# YkgJ Family Cysteine Cluster Protein: Questions at a Nanobody Interface

The target is a YkgJ family cysteine cluster protein from Clostridia.

Target sequence: MAIIEVRPWRVNGKVGYDLVVTSPLATIGDYVRAMGRIENLDIYRSYRSGRGDCRGCPHCCGGRLPLTLRDALGLRDGLQILTGKQLKLRDFITEYCTVQTMGPTLDITLRTDGEGYCIFLSPADHLCRLYPYRPLICRTFYCCPATRRALKLRSAVVNAGEDELVYFWQTGKLPVPRTYLKSLCSPALWQALRGR

Starting nanobody, with residues counted straight along the chain: QVQLVESGGGVVQAGGSLRLSCAASGSIRAIITMAWYRQAPGNVRRLVAAINPLLDKTNYEDSVRGRFTISRDNAENTVSLQMNSLKPEDTAIYYCNVDYTSRDSRKFKNSWGQGTQVTVSS

Computed backbone of the complex, before any changes:
Amino acid sequence: MAIIEVRPWRVNGKVGYDLVVTSPLATIGDYVRAMGRIENLDIYRSYRSGRGDCRGCPHCCGGRLPLTLRDALGLRDGLQILTGKQLKLRDFITEYCTVQTMGPTLDITLRTDGEGYCIFLSPADHLCRLYPYRPLICRTFYCCPATRRALKLRSAVVNAGEDELVYFWQTGKLPVPRTYLKSLCSPALWQALRGR
Amino acid sequence: QVQLVESGGGVVQAGGSLRLSCAASGSIRAIITMAWYRQAPGNVRRLVAAINPLLDKTNYEDSVRGRFTISRDNAENTVSLQMNSLKPEDTAIYYCNVDYTSRDSRKFKNSWGQGTQVTVSS
């Protein structure tokens, strides 16, 4: 039995997805692995007229694309493979992200080009140049229906992960990683994810 | 600097075939995407076909699907477009486009060829 179960679910008349957390010890890593399984589900994907990759569909490849620390590390690793250049995480942020003050905190998002598209969108075919390394916000979920509890969990994970990236940017130190999903959830959200 | 050399264009009767070739040379570390575009007189340049070797995916404009085939040679830096059952409406200048990473600058780059004319007579 998977620690996080991902399943097709009817949402507002379309087949989207839902999540159920089956273990009280579910981790952020378990969540990330479960999100990888959504790409294999037979669910509705707006803007792509069905299932498959995002070739030719730039709709999610612009605007505000926040990164978790895990996302930034993955993108950096993918860049090292494709460019053959060793790249420190700070240099990745400096070269490929926008760091912007938002009240008392910072927002770290992927840089856009002069037309407002993500710098990793290929002009040749409108597919992400780093498709296998896409951040969590880009992977499955902007174009796919999902239950309210699934969306709230995504927001909690993304926000916590971005806070970790901001901490690294501000201090030069990697934070002590958060491990458990429960620590990111309100009691009401946690109860809902547990099916209780 | 990366050079793109297109060849294989020409004049052909409707129903005939042509094979376009585009050879990319220079400081290339990795090819991300190779594509063919075309521009008919009085129209904008439009995607005809693309091949992404990293994802092993191809894509075609609807009007050419089943008639045109994009492929890469064993040389890996050459892309070809086999054009069968040609129609007068396929008449256009065909441009090669390559998205790649450079060995010199280690950055993403995108380059266009100079174009090759395809003319399909009635």
């Amino acid at each position: 039995m998977a620690i996080i179960e991902v399943r097709p679910w009817r949402v507002n008349g379309k087949v989207g997805y839902d999540l159920v957390v089956t273990s009280p010890l579910a981790t952020i890593g378990d969540y990330v692995r479960a999100m990888g399984r959504i790409e294999n589900l037979d669910i509705y994907r707006s803007y792509r007229s069905g299932r498959g990759d995002c070739r030719g569909c730039p709709h999610c490849c612009g605007g505000r694309l926040p990164l978790t620390l895990r996302d930034a590390l993955g993108l950096r690793d993918g860049l090292q493979i494709l460019t053959g250049k060793q790249l420190k995480l700070r240099d990745f942020i400096t070269e490929y992200c926008t760091v912007q003050t938002m009240g008392p905190t910072l927002d770290i998002t992927l840089r856009t080009d002069g037309e407002g598209y993500c710098i990793f969108l290929s002009p040749a075919d409108h597919l992400c140049r780093l498709y296998p390394y896409r951040p969590l916000i880009c992977r499955t979920f902007y174009c796919c229906p999902a239950t309210r509890r699934a969306l709230k969990l995504r927001s909690a994970v993304v926000n916590a992960g971005e806070d970790e990236l901001v901490y690294f940017w501000q201090t030069g130190k990697l934070p002590v990683p958060r491990t458990y999903l429960k620590s990111l959830c309100s009691p009401a959200l946690w109860q809902a994810l547990r099916g209780r | 600097q990366v050079q793109l050399v297109e060849s294989g264009g020409g004049v052909v009767q409707a129903g005939g075939s042509l094979r376009l070739s585009c050879a990319a040379s220079g400081s290339i570390r990795a090819i991300i995407t190779m594509a063919w575009y075309r521009q008919a007189p009085g129209n904008v340049r439009r995607l005809v076909a693309a091949i992404n070797p990293l994802l092993d995916k191809t894509n075609y404009e609807d009007s050419v699907r089943g008639r045109f085939t994009i492929s890469r040679d064993n040389a890996e830096n050459t892309v070809s477009l086999q054009m069968n059952s040609l129609k007068p409406e396929d008449t256009a200048i065909y441009y090669c486009n390559v998205d790649y990473t450079s060995r010199d600058s280690r950055k993403f780059k995108n380059s266009w060829g100079q174009g090759t004319q395809v003319t399909v007579s009635s």

Every structure and every binding result here is computed from modelled complexes of the two proteins, not measured.

## CDR3 and the tip of CDR1

Step 1 takes the starting nanobody as the parent. Its Asp99 forms a salt bridge with the target's Arg129 and a hydrogen bond to the target's Ser122, while its Asn110 rests against the target's Pro123. I'd welcome your opinion: do the mutations aspartate 99 to glutamine and asparagine 110 to serine push affinity up or down?

Prediction: down, and by a large margin, so the parent stays. The model finds no dependable placement for the pair. Glutamine is uncharged, so losing the salt bridge is a likely part of the trouble, though serine 110 may share the blame.

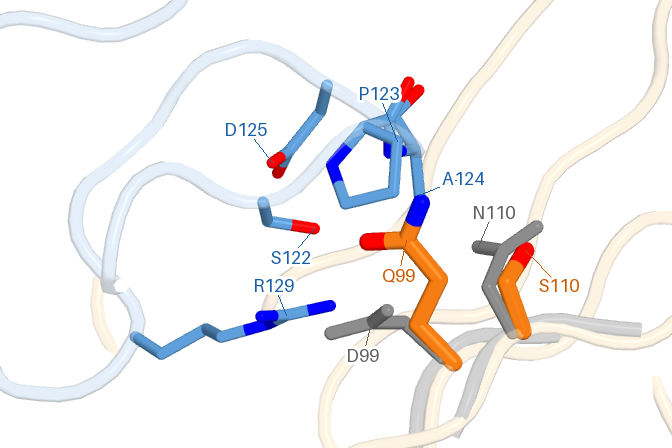
Asp99 to glutamine and Asn110 to serine, laid onto the earlier pose, with old side chains gray, new ones orange and the target's Ser122, Pro123, Ala124, Asp125 and Arg129 blue. Throughout, dashed lines are the polar contacts of just the one model drawn; only those that persist from model to model count as bonds in the text.

Step 2 turns to two light contacts. The binder's Ala30 just grazes the target's Leu82, and its Asn52 lightly meets the target's Arg55, Asp125 and Leu127. What's the binding outcome of alanine 30 to phenylalanine with asparagine 52 to tyrosine?

Prediction: a large reduction, and the parent is kept. The interface is no longer modelled with confidence. Both new side chains are much bulkier, so crowding is a reasonable inference, but the pair can't be split.

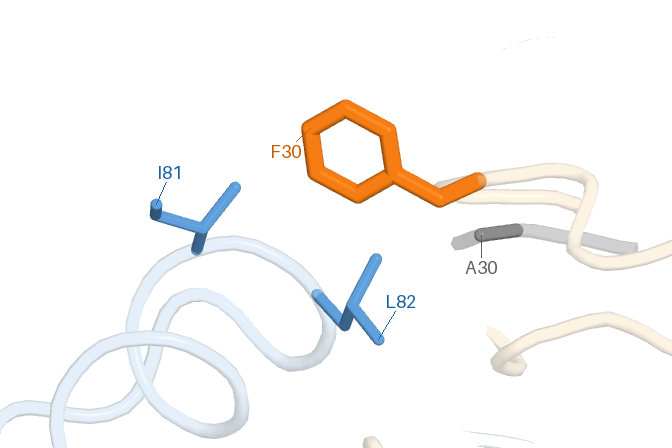
Ala30 to phenylalanine, near the target's Ile81 and Leu82.

Step 3 works on neighbors. The binder's Arg29 hydrogen-bonds to the backbone of the target's Ile81 and lies along Thr83 and Gly84; Ala30 still only grazes Leu82. Any binding benefit from arginine 29 to tyrosine with alanine 30 to arginine?

Prediction: yes, a plain benefit, and this double mutant becomes the parent. Tyr29 now covers the target's Leu82, Thr83 and Gly84, while Arg30 takes over the bond to the Ile81 backbone and also touches Leu82. The binder's Arg106 gains a bond to the Thr83 backbone. Perhaps the gain comes from adding an aromatic surface while keeping a positive side chain close by.

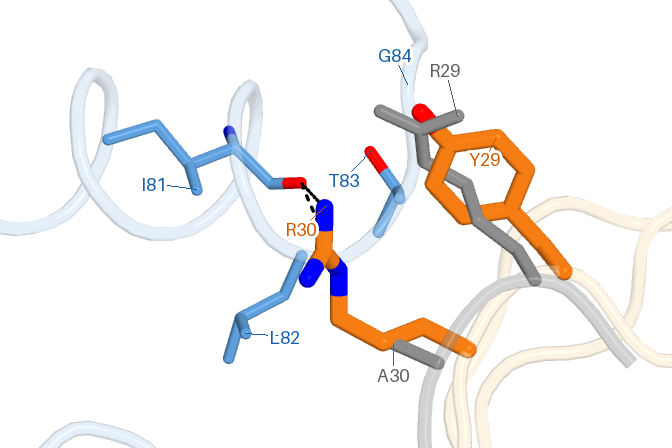
Arg29 to tyrosine and Ala30 to arginine, near the target's Ile81, Leu82, Thr83 and Gly84.

Step 4 goes back to CDR3, where the binder's Asn97 sits against the target's Ala124 and its Phe108 nestles among the target's Leu79, Leu82, Phe120 and Arg129. True or false: with asparagine 97 to serine and phenylalanine 108 to serine, the binder no longer binds as well as the parent?

Prediction: true; it binds far less well, and the parent stands. No trustworthy pose emerges. Serine is small and polar, a poor stand-in for an aromatic ring among greasy neighbors, although the change at 97 may contribute.

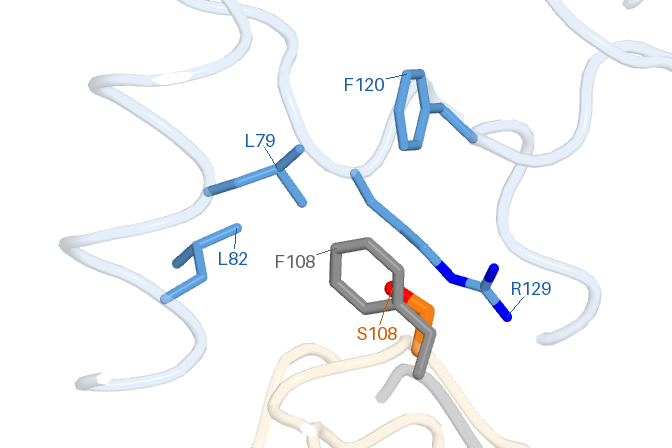
Phe108 to serine, laid onto the earlier pose, near the target's Leu79, Leu82, Phe120 and Arg129.

Step 5 touches two arginines. The binder's Arg30 bonds to the Ile81 backbone and touches Leu82; its Arg106 bonds to the backbones of the target's Thr83 and Gly84 and lies against Thr83 and Lys85. Explain whether arginine 30 to valine with arginine 106 to serine gains or loses affinity.

Prediction: it loses affinity, plainly, and isn't carried forward. Val30 keeps only the Leu82 contact. At Ser106, the binder's backbone bonds to the target's Tyr96 instead. Asp99 also loses its bond to Ser122, though Phe108 gains contact with Leu130. The likely cost is the arginines' hydrogen bonds, which valine's side chain can't make and the shorter serine doesn't recover.

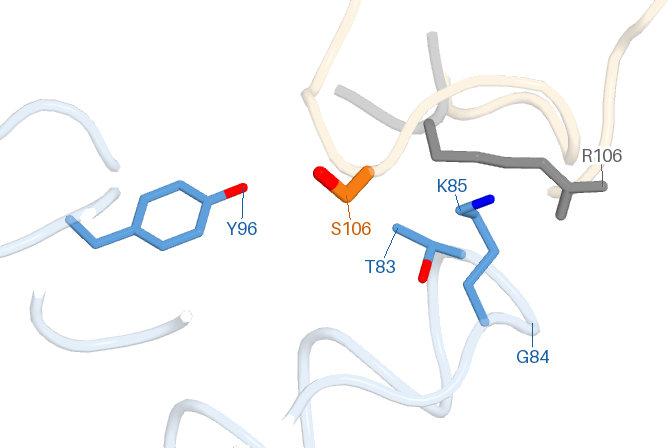
Arg106 to serine, near the target's Thr83, Gly84, Lys85 and Tyr96.

Step 6 revisits Phe108 in its greasy pocket and adds the binder's Thr33, which rests against the target's Ala124 and Asp125. Can you tell me whether threonine 33 to glycine with phenylalanine 108 to methionine is better, worse or the same as the parent?

Prediction: worse, by a wide margin, so the parent remains. The modelled complex loses its definition. Methionine is nonpolar but not aromatic, which suggests that greasiness alone may not satisfy this pocket; glycine 33 is an equally possible culprit.

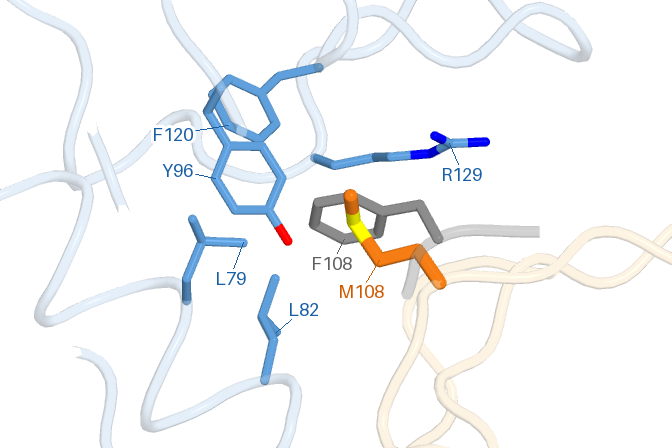
Phe108 to methionine, near the target's Leu79, Leu82, Tyr96, Phe120 and Arg129.

## CDR1 and CDR2 across the target's loops

Step 7 keeps Thr33 in view, still against Ala124 and Asp125, and adds the binder's Leu54, which has only a slight contact with the target's Leu82. I'd like your opinion: do threonine 33 to alanine and leucine 54 to valine push affinity up or down?

Prediction: up, and by a large margin; this is the new parent. Ala33 itself touches the target only lightly, at Ser122, Ala124 and Asp125, but Val54 now sits firmly on Leu82. Around them, the binder's Ala35 reaches Ala124, Ala50 reaches Asp125, and Asn52 hydrogen-bonds to Asp125. Both new side chains are smaller, which may let the neighboring residues settle closer. Which mutation matters more is unknown.

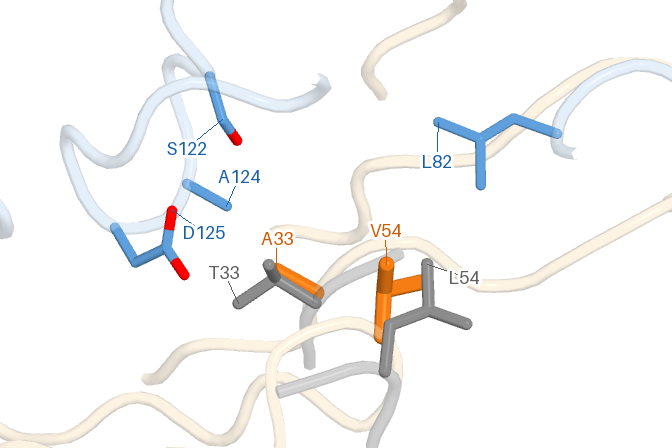
Thr33 to alanine and Leu54 to valine, near the target's Leu82, Ser122, Ala124 and Asp125.

Step 8 tests two of those fresh contacts: the binder's Ala35 against the target's Ala124, and its Asn52, bonded to Asp125 and touching Leu127. What's the binding outcome of alanine 35 to leucine with asparagine 52 to aspartate?

Prediction: a large reduction, with the parent unchanged. The model can't place the binder reliably. Aspartate 52 would set a negative charge near the target's own negative Asp125, a likely repulsion, while the bulkier leucine may crowd its site.

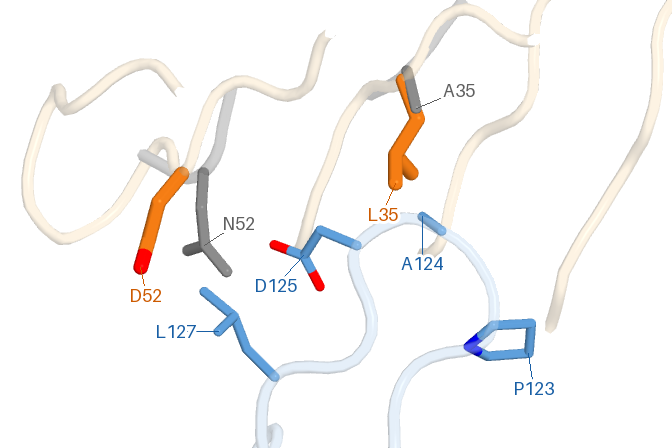
Asn52 to aspartate and Ala35 to leucine, laid onto the earlier pose, near the target's Pro123, Ala124, Asp125 and Leu127.

Step 9 pairs the binder's Ala33, lightly touching Ser122, Ala124 and Asp125, with its Lys107, which has no lasting contact with the target. Any binding benefit from alanine 33 to lysine with lysine 107 to isoleucine?

Prediction: none; it's a serious liability, and the parent holds. No convincing pose survives. A positive charge near the target's Asp125 might sound helpful, so the length of lysine is the likelier problem at 33. Nothing in the contacts explains an effect at 107.

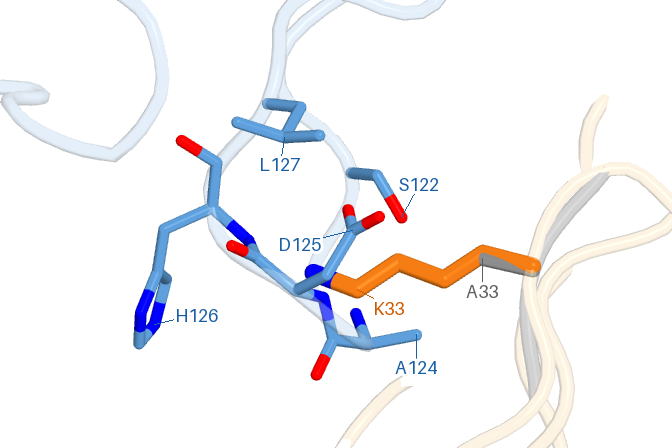
Ala33 to lysine, laid onto the earlier pose, near the target's Ser122, Ala124, Asp125, His126 and Leu127.

Step 10 keeps a positive charge at one site and adds one at another. The binder's Arg30 holds the Ile81 backbone and touches Leu82; its Leu55 lies on the target's Leu127, Tyr131 and Pro132. True or false: with arginine 30 to lysine and leucine 55 to arginine, the binder no longer binds as well as the parent?

Prediction: true; it binds far less well, and the parent stays. The predicted interface becomes unreliable. Arginine 55 puts a charge where a greasy side chain met largely nonpolar neighbors, a probable mismatch, but lysine 30 can't be cleared.

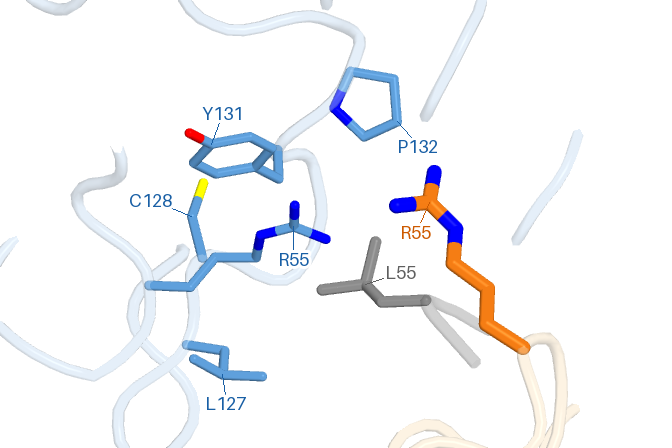
Leu55 to arginine, laid onto the earlier pose, near the target's Arg55, Leu127, Cys128, Tyr131 and Pro132.

Step 11 removes the side chain of Arg30, with its Ile81 bond and Leu82 contact, and enlarges the binder's Ala50, which touches the target's Asp125. Explain whether arginine 30 to glycine with alanine 50 to valine gains or loses affinity.

Prediction: it loses affinity, plainly, and the parent is retained. Gly30 has no steady hold on the target, as expected without a side chain. Val50 still meets Asp125, but Ala35 loses Ala124, and both Asn52 and Leu55 lose Leu127.

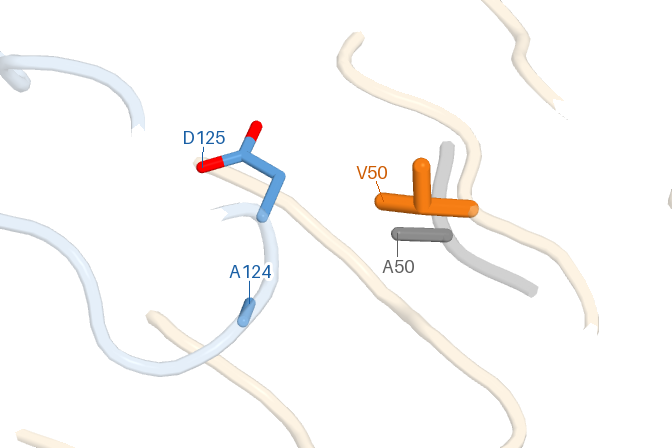
Ala50 to valine, near the target's Ala124 and Asp125.

Step 12 trims two contacts with the target's Leu82: the binder's Tyr29, which also covers Thr83 and Gly84, and its Val54. Can you tell me whether tyrosine 29 to valine with valine 54 to glycine is better, worse or the same?

Prediction: much worse, so the parent continues. The pose can't be trusted. Both changes shrink nonpolar surface beside Leu82, which probably weakens the grip there, in shares that remain unknown.

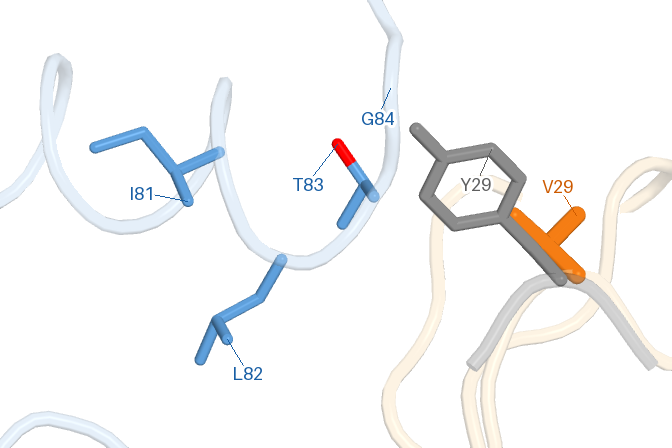
Tyr29 to valine, laid onto the earlier pose, near the target's Ile81, Leu82, Thr83 and Gly84.

## CDR1 and CDR3 side by side

Step 13 returns to Arg30, on the Ile81 backbone and Leu82, and to Phe108, among Leu79, Leu82, Phe120 and Arg129. I'd welcome your opinion: do arginine 30 to aspartate and phenylalanine 108 to tryptophan push affinity up or down?

Prediction: down, steeply, and the parent is kept. The model settles on no firm arrangement. Tryptophan is aromatic but larger than phenylalanine, so it may not fit; aspartate also reverses the charge at 30.

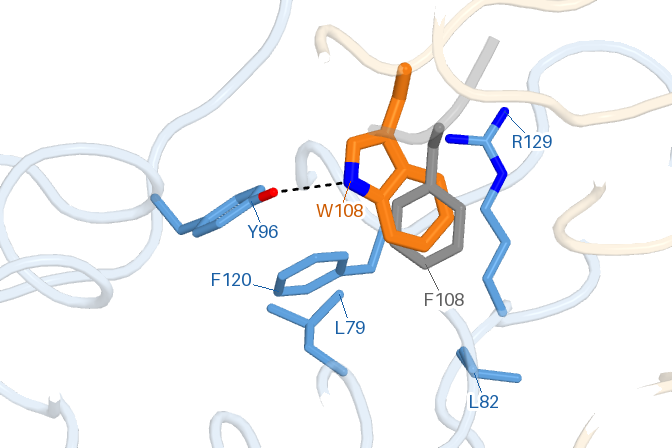
Phe108 to tryptophan, near the target's Leu79, Leu82, Tyr96, Phe120 and Arg129.

Step 14 takes the binder's Ile32, which touches the target's Leu82 and Arg129, and Ala33, with its light touches on Ser122, Ala124 and Asp125. What's the binding outcome of isoleucine 32 to aspartate with alanine 33 to methionine?

Prediction: a large reduction, leaving the parent in place. Confidence in the complex collapses. Aspartate might attract Arg129, but it also puts a charge beside greasy Leu82, and methionine is far bulkier than alanine. Either could be responsible.

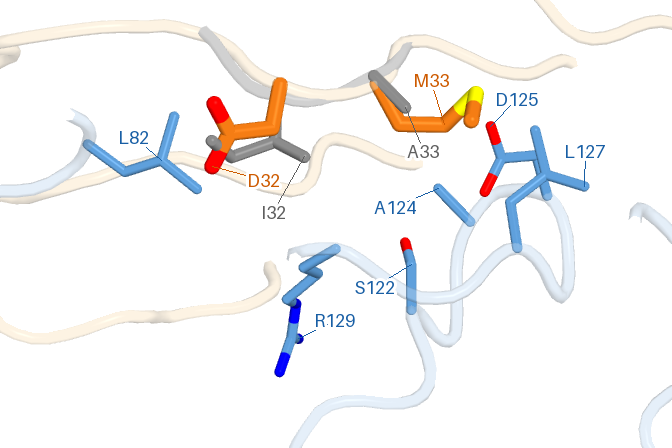
Ile32 to aspartate and Ala33 to methionine, laid onto the earlier pose, near the target's Leu82, Ser122, Ala124, Asp125, Leu127 and Arg129.

Step 15 looks gentle. The binder's Tyr29 covers Leu82, Thr83 and Gly84, and its Lys107 has no steady partner. Any binding benefit from tyrosine 29 to phenylalanine with lysine 107 to arginine?

Prediction: none; it's a large liability, and the parent survives. The binder is modelled in a different place, with Phe29 against the target's Gly62, Gly63, Gly116 and Tyr117. Arg107 bonds to Ser155 but lies near Arg154, a like charge. Phenylalanine lacks tyrosine's hydroxyl, yet the contacts don't show why the pose moves.

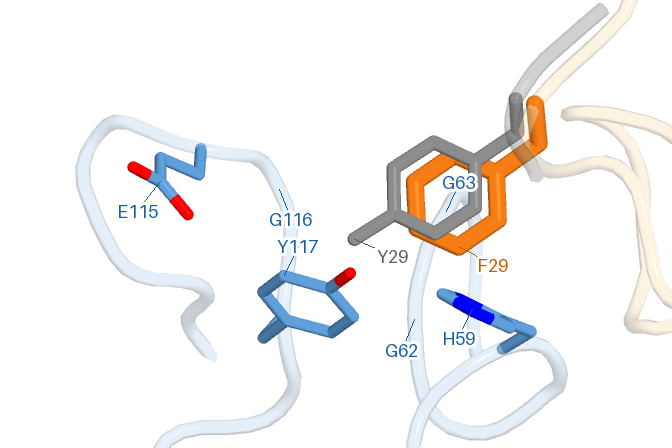
Tyr29 to phenylalanine, with the old binder laid onto the new pose, near the target's His59, Gly62, Gly63, Glu115, Gly116 and Tyr117.

Step 16 keeps the focus on Lys107, still without a steady partner, and on Asn110, against the target's Pro123. True or false: with lysine 107 to arginine and asparagine 110 to aspartate, the binder no longer binds as well as the parent?

Prediction: true; it binds far less well, and the parent stays. No dependable pose appears. Aspartate brings a charge to a contact with nonpolar proline, a possible cause, while the contacts leave any role for arginine 107 unexplained.

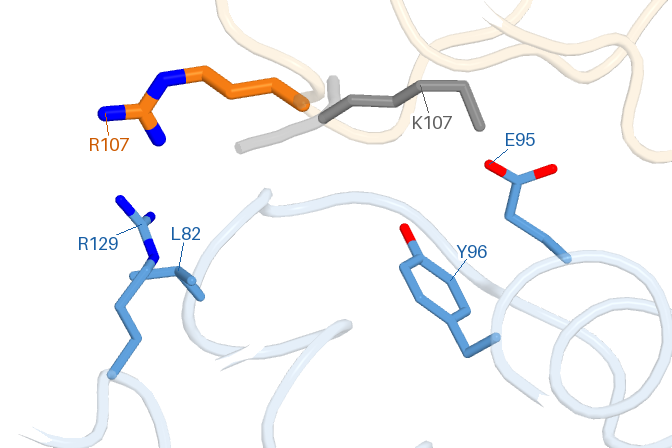
Lys107 to arginine, near the target's Leu82, Glu95, Tyr96 and Arg129.

The best design overall is therefore the parent set at step 7, carrying Tyr29, Arg30, Ala33 and Val54. It is predicted to bind far better than the starting nanobody.

Final sequence: QVQLVESGGGVVQAGGSLRLSCAASGSIYRIIAMAWYRQAPGNVRRLVAAINPVLDKTNYEDSVRGRFTISRDNAENTVSLQMNSLKPEDTAIYYCNVDYTSRDSRKFKNSWGQGTQVTVSS

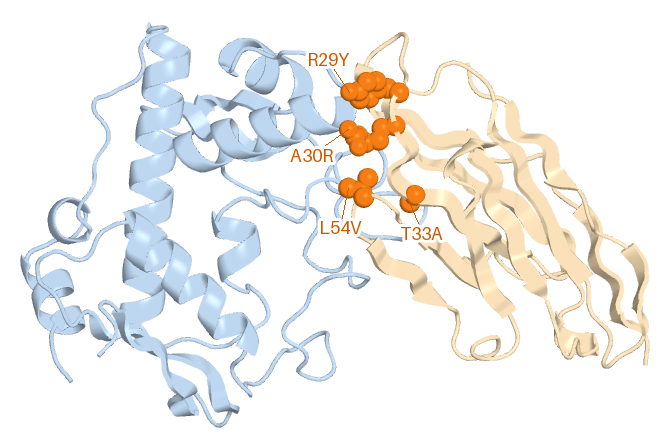
The whole final complex, with the target pale blue, the binder pale orange and the side chains that differ from the start shown as orange spheres.

## What this target wants from a binder

The predictions favor a greasy center around the target's Leu82, framed by polar anchors. On the binder, position 108 favors phenylalanine: serine, methionine and tryptophan all fare badly, though always with a second mutation. Position 29 favors tyrosine over the valine and phenylalanine tried, and positions 32, 54 and 55 appear to suit nonpolar side chains.

For anchors, keep Arg30 and Arg106 for the backbones of Ile81, Thr83 and Gly84, Asp99 for Arg129 and Ser122, and Asn52 for Asp125. Near Ala124 and Asp125, small residues look best: alanine at 33, 35 and 50. Small isn't the whole story, since glycine 33 appears in a losing pair.

Avoid bulk at 33 and 35, a negative charge at 52, and charges among the greasy contacts at 32 and 55. Leave Asn97, Lys107 and Asn110 alone until each is tested singly. Most of these lessons come from paired mutations, so they are leads to test, not settled rules.